# Substitutions in a minibinder against a DUF2063 protein

A tyrosine, set beside a phenylalanine in a loop, stands out at a largely helical site on the target, a DUF2063 domain-containing protein from Comamonadaceae.

Target sequence: MNAAATLPLPPQAQSQQGHQTEASTAAFYDYVRGRTDEVPPGYTEAGLRVYRYLVYLGASQMIEAHHPALRAQLGEQDWRTLIEAFVRDSQWQSNFYEDLNDAFTDFLARASQ

Starting minibinder, 88 residues: MLNEEQLEKRLEEKGEEFAEEIAEVAGLTKEEVLEILEEAKKIEPVSGEEIKAFYEVIYKYYGGNEEIVLQLLFIAVSLIQVFKPAKQ

The predicted pose of the binder on its target:
């Protein structure tokens, strides 16, 4: 079997292979942000976990760097739960570096109300 | 600050380091993770200019910790393919 032919790819890469729809693209983004566990057609869940983990890891590291006291207050599981909720539920856009701190601050403000 | 050639070398090294961690989380082999990441780069390559631009923004916020800067740069470059809007 050719493993490269079965690997999950981002929607932009798959659109060059054909058969990409707006619903499939939206489902991919929902999965990698943790908004759904439904596996969209054309993907494997193991591969989708690669991108979900990368999104989580980036948010976790950037937030820790700006909020070291908060990181220190939480155990590892509580921190993971917080960051996963932020990635899933916030208005953080995909830019990673420009709006993250504002989005996290807004997220915390909403969660405390 | 690193130049473009140095950044590309350091990103390759980070990719190798992270592939084992990602493989454990995703239930894949290290080789499969590297293939996923490399195939995404072939279809939507990130230019040295884009890599340098991301590096400069990340460095602005994290430049006191070069390891974090390189780690975040690797993640950002890897995810450009996921979050990059269609060009029009």
């Amino acid at each position: 079997m050719n493993a490269a032919a079965t690997l999950p790819l981002p929607p932009q890469a798959q659109s060059q292979q054909g058969h990409q729809t707006e619903a499939s693209t939206a489902a991919f983004y929902d999965y990698v942000r943790g908004r759904t566990d439904e596996v969209p057609p054309g993907y494997t869940e193991a591969g989708l976990r690669v991108y979900r983990y990368l999104v989580y890891l980036g948010a976790s590291q950037m937030i820790e760097a700006h909020h070291p006291a908060l990181r220190a207050q939480l155990g590892e599981q509580d921190w993971r739960t917080l960051i996963e909720a932020f990635v899933r539920d916030s208005q953080w856009q995909s830019n990673f570096y420009e709006d993250l701190n504002d989005a996290f601050t807004d997220f915390l403000a909403r969660a405390s109300q | 600050m690193l130049n473009e050639e140095q950044l590309e070398k350091r990103l390759e090294e980070k990719g190798e380091e992270f592939a084992e961690e990602i493989a454990e989380v995703a239930g894949l082999t290290k080789e499969e993770v590297l293939e996923i990441l490399e195939e995404a780069k072939k279809i939507e390559p990130v230019s040295g200019e884009e890599i340098k631009a991301f590096y400069e923004v990340i460095y602005k916020y994290y430049g006191g910790n070069e390891e974090i800067v390189l780690q975040l740069l690797f993640i950002a470059v890897s995810l450009i393919q996921v979050f990059k809007p269609a060009k029009q």

That tyrosine is target Y97. Target residues are always labelled as such; all others belong to the binder. Every structure and effect described here is computed, not measured.

## Candidate 1: L28Y

L28Y is flagged as lowering predicted affinity. It puts a larger, aromatic side chain in the loop after helix 1. Neither version is placed reliably on the target, so contacts cannot explain the loss.

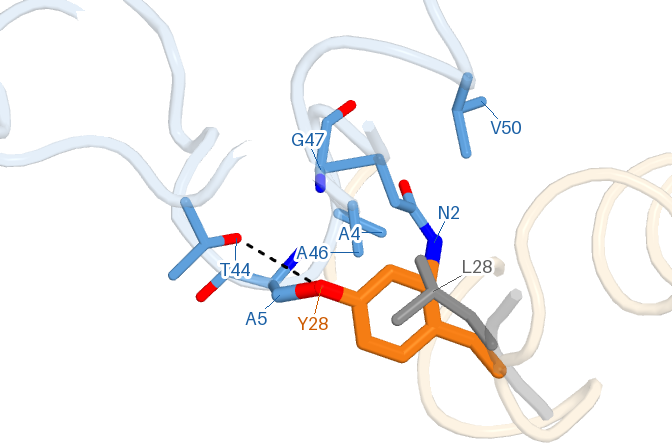
L28Y near target T44, A46 and V50, with the old side chain gray, the new one orange and target residues blue. Each close-up shows one of several predicted models, with close polar atoms joined by dashes; the text goes by what most predictions agree on, which may be fewer bonds.

## Candidate 2: I43Y and Q81T

I43Y and Q81T together are expected to impair binding. Helix 2 gains a ring and helix 4 a shorter, branched polar residue. The binding geometry remains uncertain, and neither substitution can be blamed alone.

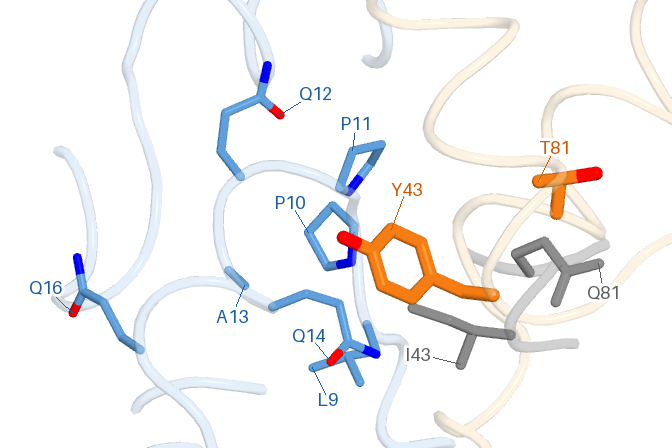
I43Y and Q81T, with target residues between L9 and Q16.

## Candidate 3: Y62I

Against this target, Y62I is a predicted wash. Helix 3 gives up an aromatic ring and its hydroxyl, but without a dependable model of the complex, this says little about their value.

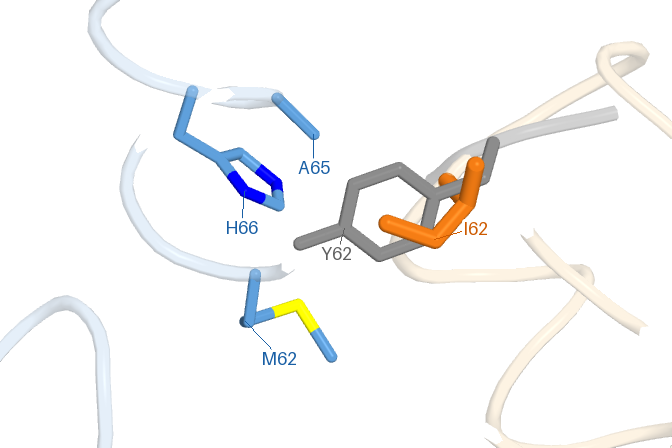
Y62I near target M62, A65 and H66.

## Candidate 4: I43H

Compared with the best design so far, I43H computes as flat for binding. A polar ring replaces a hydrophobic side chain in helix 2, and the binder's placement stays unresolved.

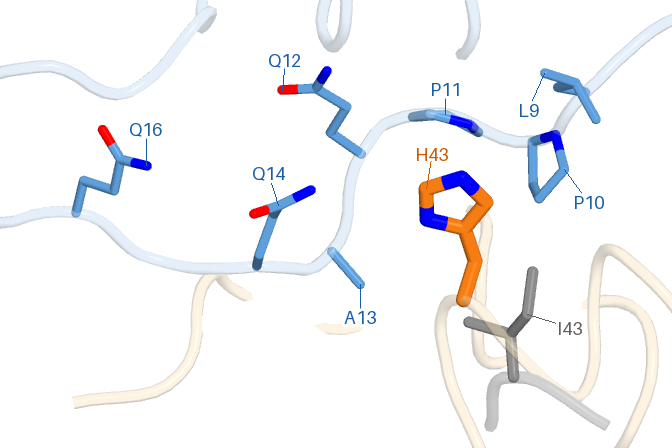
I43H, with target residues between L9 and Q16.

## Candidate 5: I75L

With I75L, predicted affinity falls. The substitution only moves a side-chain branch in helix 4. Shape may matter here, though there are no trustworthy contacts to confirm it.

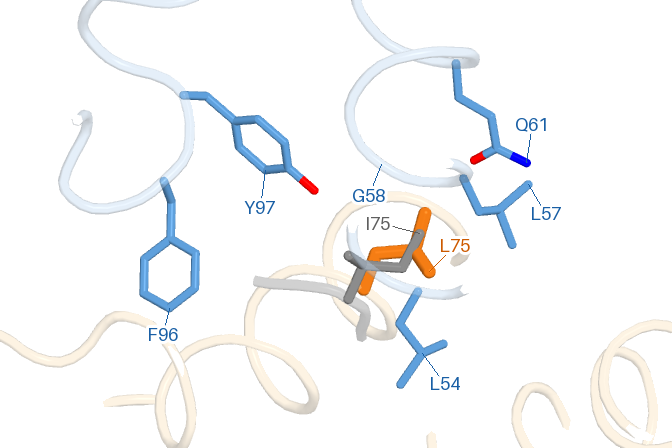
I75L near target L54, L57, G58 and Q61.

## Candidate 6: E21R

E21R registers as level in predicted affinity. It reverses a charge on helix 1, and the arginine only grazes target Y53. The starting sequence remains the best design so far.

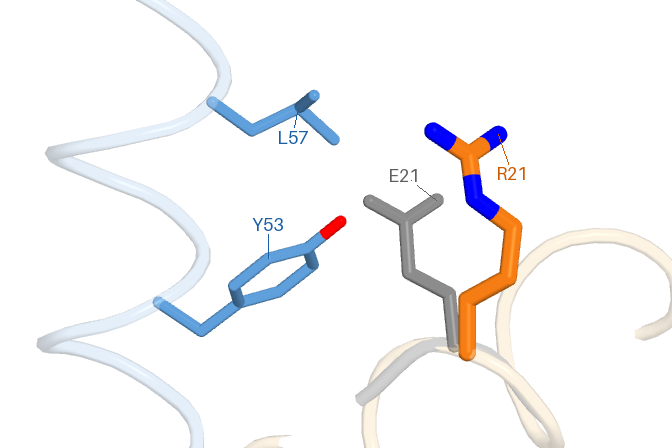
E21R near target Y53 and L57, with the old binder laid onto the new pose.

## Candidate 7: I68L and A76E

I68L and A76E together are expected to improve binding. Unlike the starting design, this candidate has a well-defined position on the target. Along helix 4, L68 rests against target Q61, and E76 forms a hydrogen bond with target Y97.

Glutamate offers a side-chain acceptor that alanine lacks, while leucine generally suits a helix better than isoleucine. Either could contribute, since neither is tested alone. Both are carried forward.

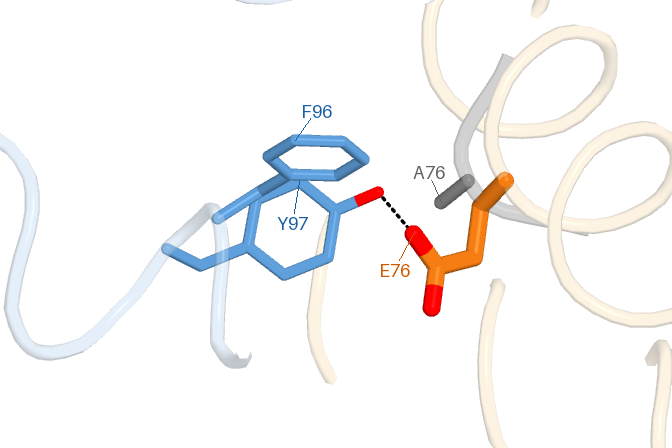
A76E beside target F96 and Y97.

## Candidate 8: I58Y

I58Y is a probable wash in the prediction. On helix 3, tyrosine lies against target Y97 as isoleucine does, but the hydrogen bond from E76 to that residue disappears. The larger ring may compensate, or the bond may be dispensable.

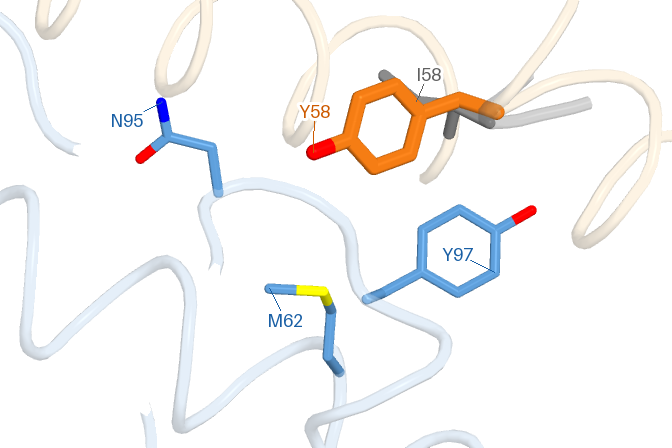
I58Y near target M62, N95 and Y97.

## Candidate 9: K84F

For K84F, the computed outcome is flat against the best design so far. Neither side chain at this helix 4 position keeps a steady hold on the target. The binder shifts, bringing F54 and I80 against target L7, which shows that added contacts need not bring a benefit.

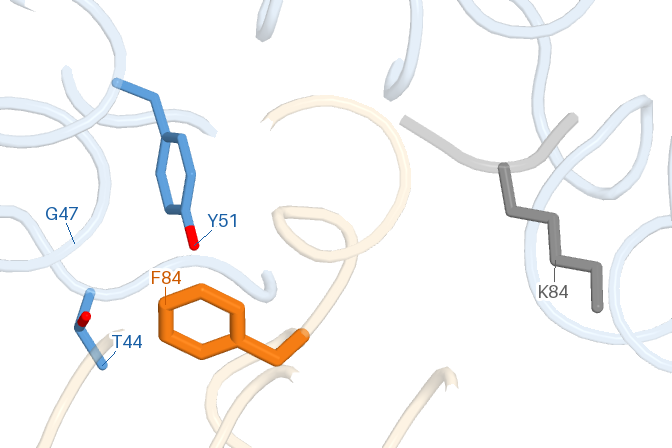
K84F with target T44, G47 and Y51, the old binder superimposed on the new pose.

## Candidate 10: L37I

When L37I modifies helix 2, modelled affinity falls. Leucine brushes target V50 and Y51, whereas isoleucine makes no lasting contact. The binder moves, and Y62 loses its packing against target M62. Branching nearer the backbone may disturb how the binder's helices fit together.

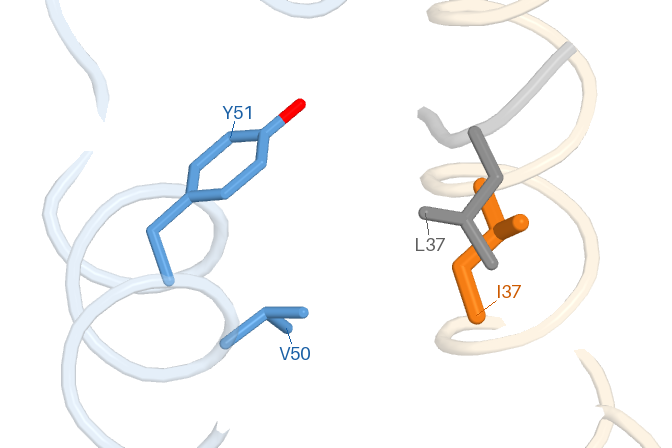
L37I near target V50 and Y51.

## Candidate 11: V82I

V82I is marked as neutral for predicted affinity. Valine on helix 4 meets target F28 and Y51; isoleucine instead meets target L9 and P10, while V57 gains contact with target Y97. One hydrophobic patch seems to stand in for another.

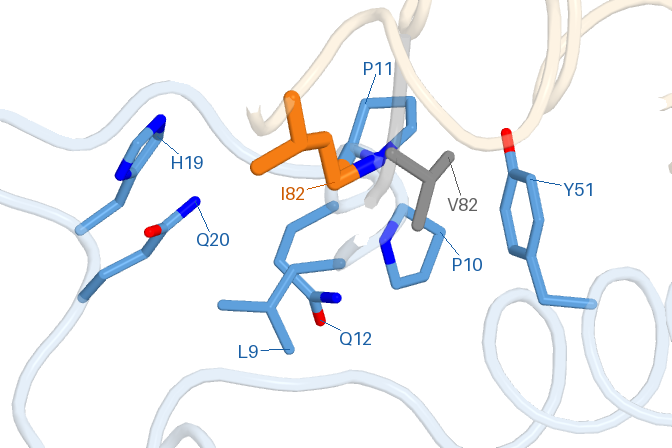
V82I near target L9, P10 and Y51.

## Candidate 12: L79R

L79R is predicted to impair binding. Leucine on helix 4 sits against target Y51 and V55. Arginine lies along target L54, V55 and F96 in a shifted complex, where F83 gains target Y51 and V82 loses target F28. The likely cost is placing a charge among hydrophobic side chains.

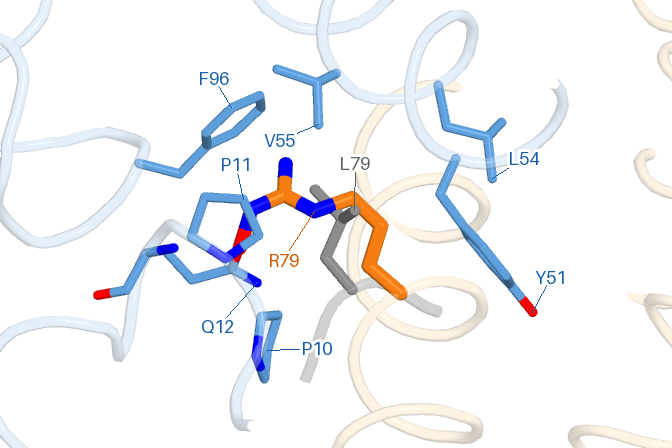
L79R among target Y51, L54, V55 and F96.

## Candidate 13: S78R

On this target, S78R is a predicted impairment. Serine on helix 4 lightly touches target Y51 and L54, and arginine only skims the latter. The binder shifts and F83 gains target Y51, but L28 leaves target A46. The hydrogen bonds from A26 to target R49 and from E76 to target Y97 also break. There may be too little room here for a long, charged residue.

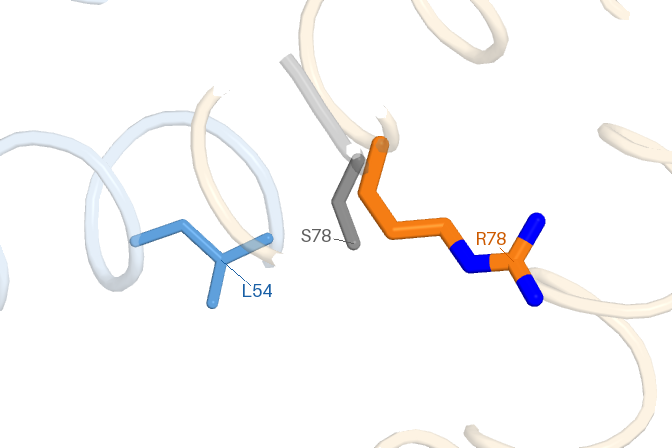
S78R beside target L54.

## Candidate 14: F83P

Set against the best design so far, F83P computes as neutral. Phenylalanine contacts target P8, F28 and V55, while proline scarcely reaches target Y43. As the binder resettles, P85 meets target G42 and Y43, and V57 meets target Y97. These gains may offset losing the ring, and proline may be tolerable this late in helix 4.

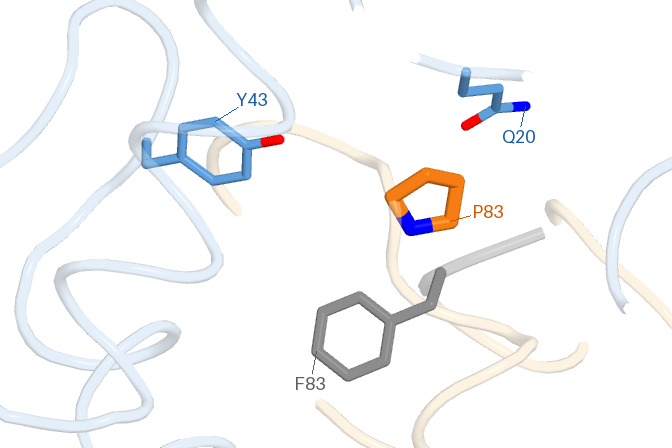
F83P near target Q20 and Y43, with the old binder laid onto the new pose.

## Candidate 15: V25G

With V25G, predicted affinity rises. Valine on helix 1 leans on target Y53; glycine instead makes a backbone hydrogen bond to target R80. The binder shifts so that I22 reaches target L54, although A26 loses its backbone bond to target R49. Removing the side chain may let the helix settle more favorably. V25G is carried forward with I68L and A76E.

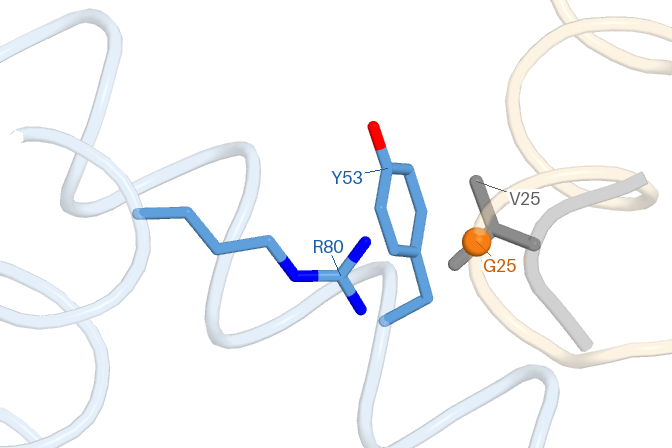
V25G near target Y53 and R80.

## Candidate 16: V82F and F83W

V82F with F83W registers no change in predicted affinity. On helix 4, position 82 keeps target Y51 and trades target F28 for target G47. Position 83 exchanges its current packing against target Y29 for a backbone hydrogen bond to target Y43. Together, the larger rings appear simply to redistribute contacts.

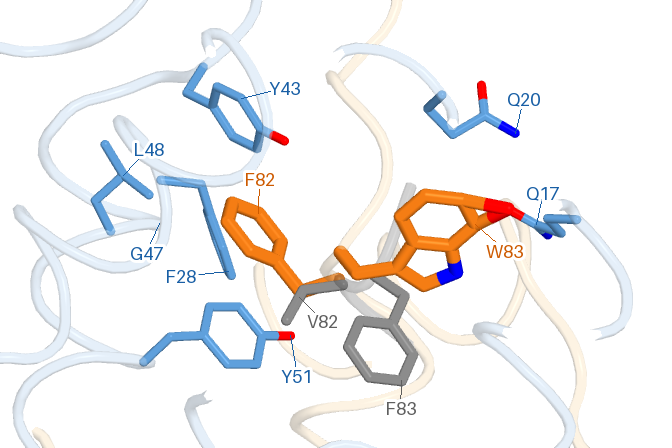
V82F and F83W near target F28, Y43, G47 and Y51.

## Candidate 17: I36Y and L72V

I36Y and L72V together are expected to impair binding severely. On helix 2, position 36 keeps target G47 and V50 but exchanges target A46 for target Y51. On helix 4, the shorter valine retains target M62 but loses target G58. In the shifted complex, V57 gains target Y97 and L79 gains target F96, but Y62 loses its hydrogen bond to target H66.

A glycine leaves a hollow in a helix surface, which leucine may fill better than valine. The new tyrosine could also crowd its neighbors, and the two effects cannot be separated.

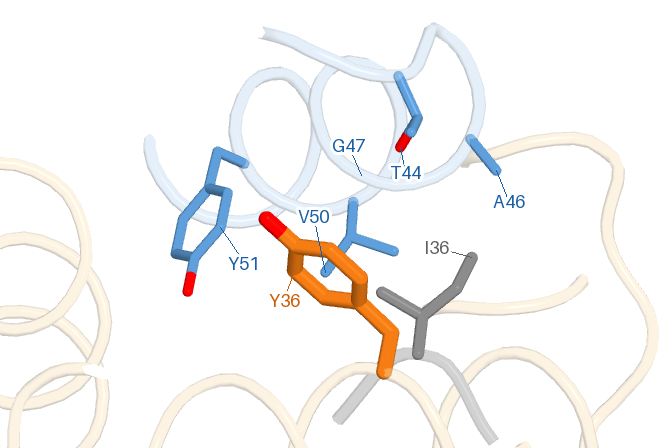
I36Y near target A46, G47, V50 and Y51.

## Candidate 18: L68Y

L68Y comes out as a predicted impairment. Leucine on helix 4 lies against target Q61, whereas tyrosine contacts target A65 instead. The ring may be too long for the spot that leucine occupies.

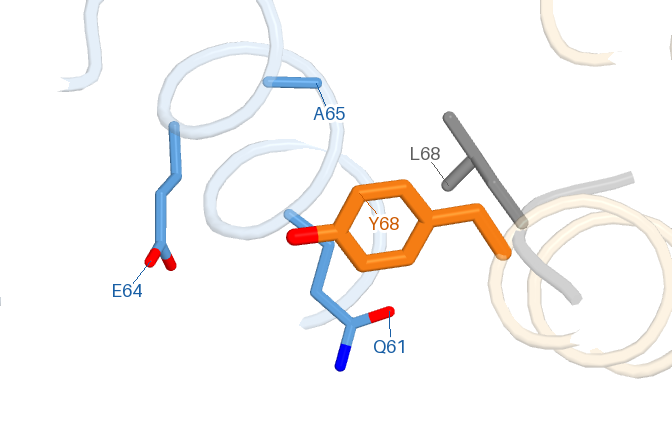
L68Y near target Q61, E64 and A65.

## Candidate 19: P85Y

Compared with the best design so far, P85Y computes as strongly positive for binding. Proline, near the end of helix 4, hardly touches target G42, while tyrosine settles against target G47. Neighboring A86 also meets that glycine and forms a backbone-to-backbone hydrogen bond with target T44, and A26 regains its bond to target R49.

Glycine's exposed backbone plausibly suits a flat ring, and removing proline may free the binder's chain to align with the target. P85Y is kept.

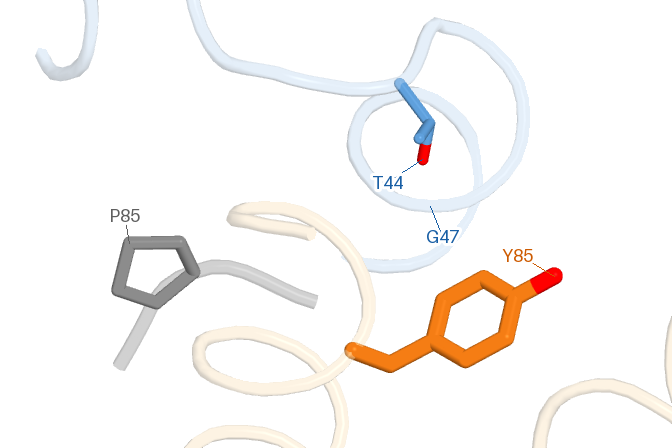
P85Y near target T44 and G47, with the old binder superimposed on the new pose.

## The design with V25G, I68L, A76E and P85Y

Candidate 19 is the best overall, with a confidently modelled interface and far better predicted binding than the start.

Final sequence: MLNEEQLEKRLEEKGEEFAEEIAEGAGLTKEEVLEILEEAKKIEPVSGEEIKAFYEVIYKYYGGNEELVLQLLFIEVSLIQVFKYAKQ

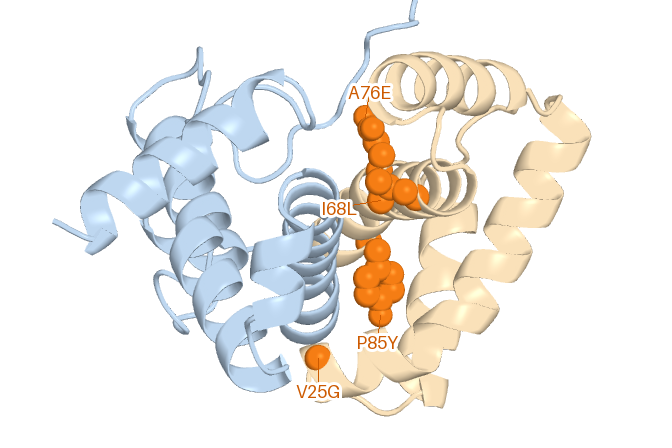
The whole final complex, with the target pale blue, the binder pale orange and side chains that differ from the start as orange spheres.

## What this target wants

The predictions favor a hydrophobic core along the target helix that runs through the site. I22 and I36 meet target V50, I75 and L79 cover target L54, L68 meets target Q61, and L72 meets target M62. Medium-sized aliphatic side chains appear to suit these positions.

Around that core, the favored design supplies hydrogen-bonding groups: E21 to target Y53, Q71 to target Q61, Y62 to target H66 and Y61 to target E98. Target Y97 receives both packing, from V57, I58 and Y61, and a hydrogen bond from E76. The predictions also prefer glycine to valine at position 25 and, strongly, tyrosine to proline at 85. Positions 58 and 82 to 84 tolerate the substitutions tried without benefiting.

The models argue against arginine at 78 or 79, tyrosine at 68, isoleucine at 37 and especially I36Y combined with L72V. L28Y, I75L and the I43Y and Q81T pair are also disfavored, though only in the starting design and without a structural explanation.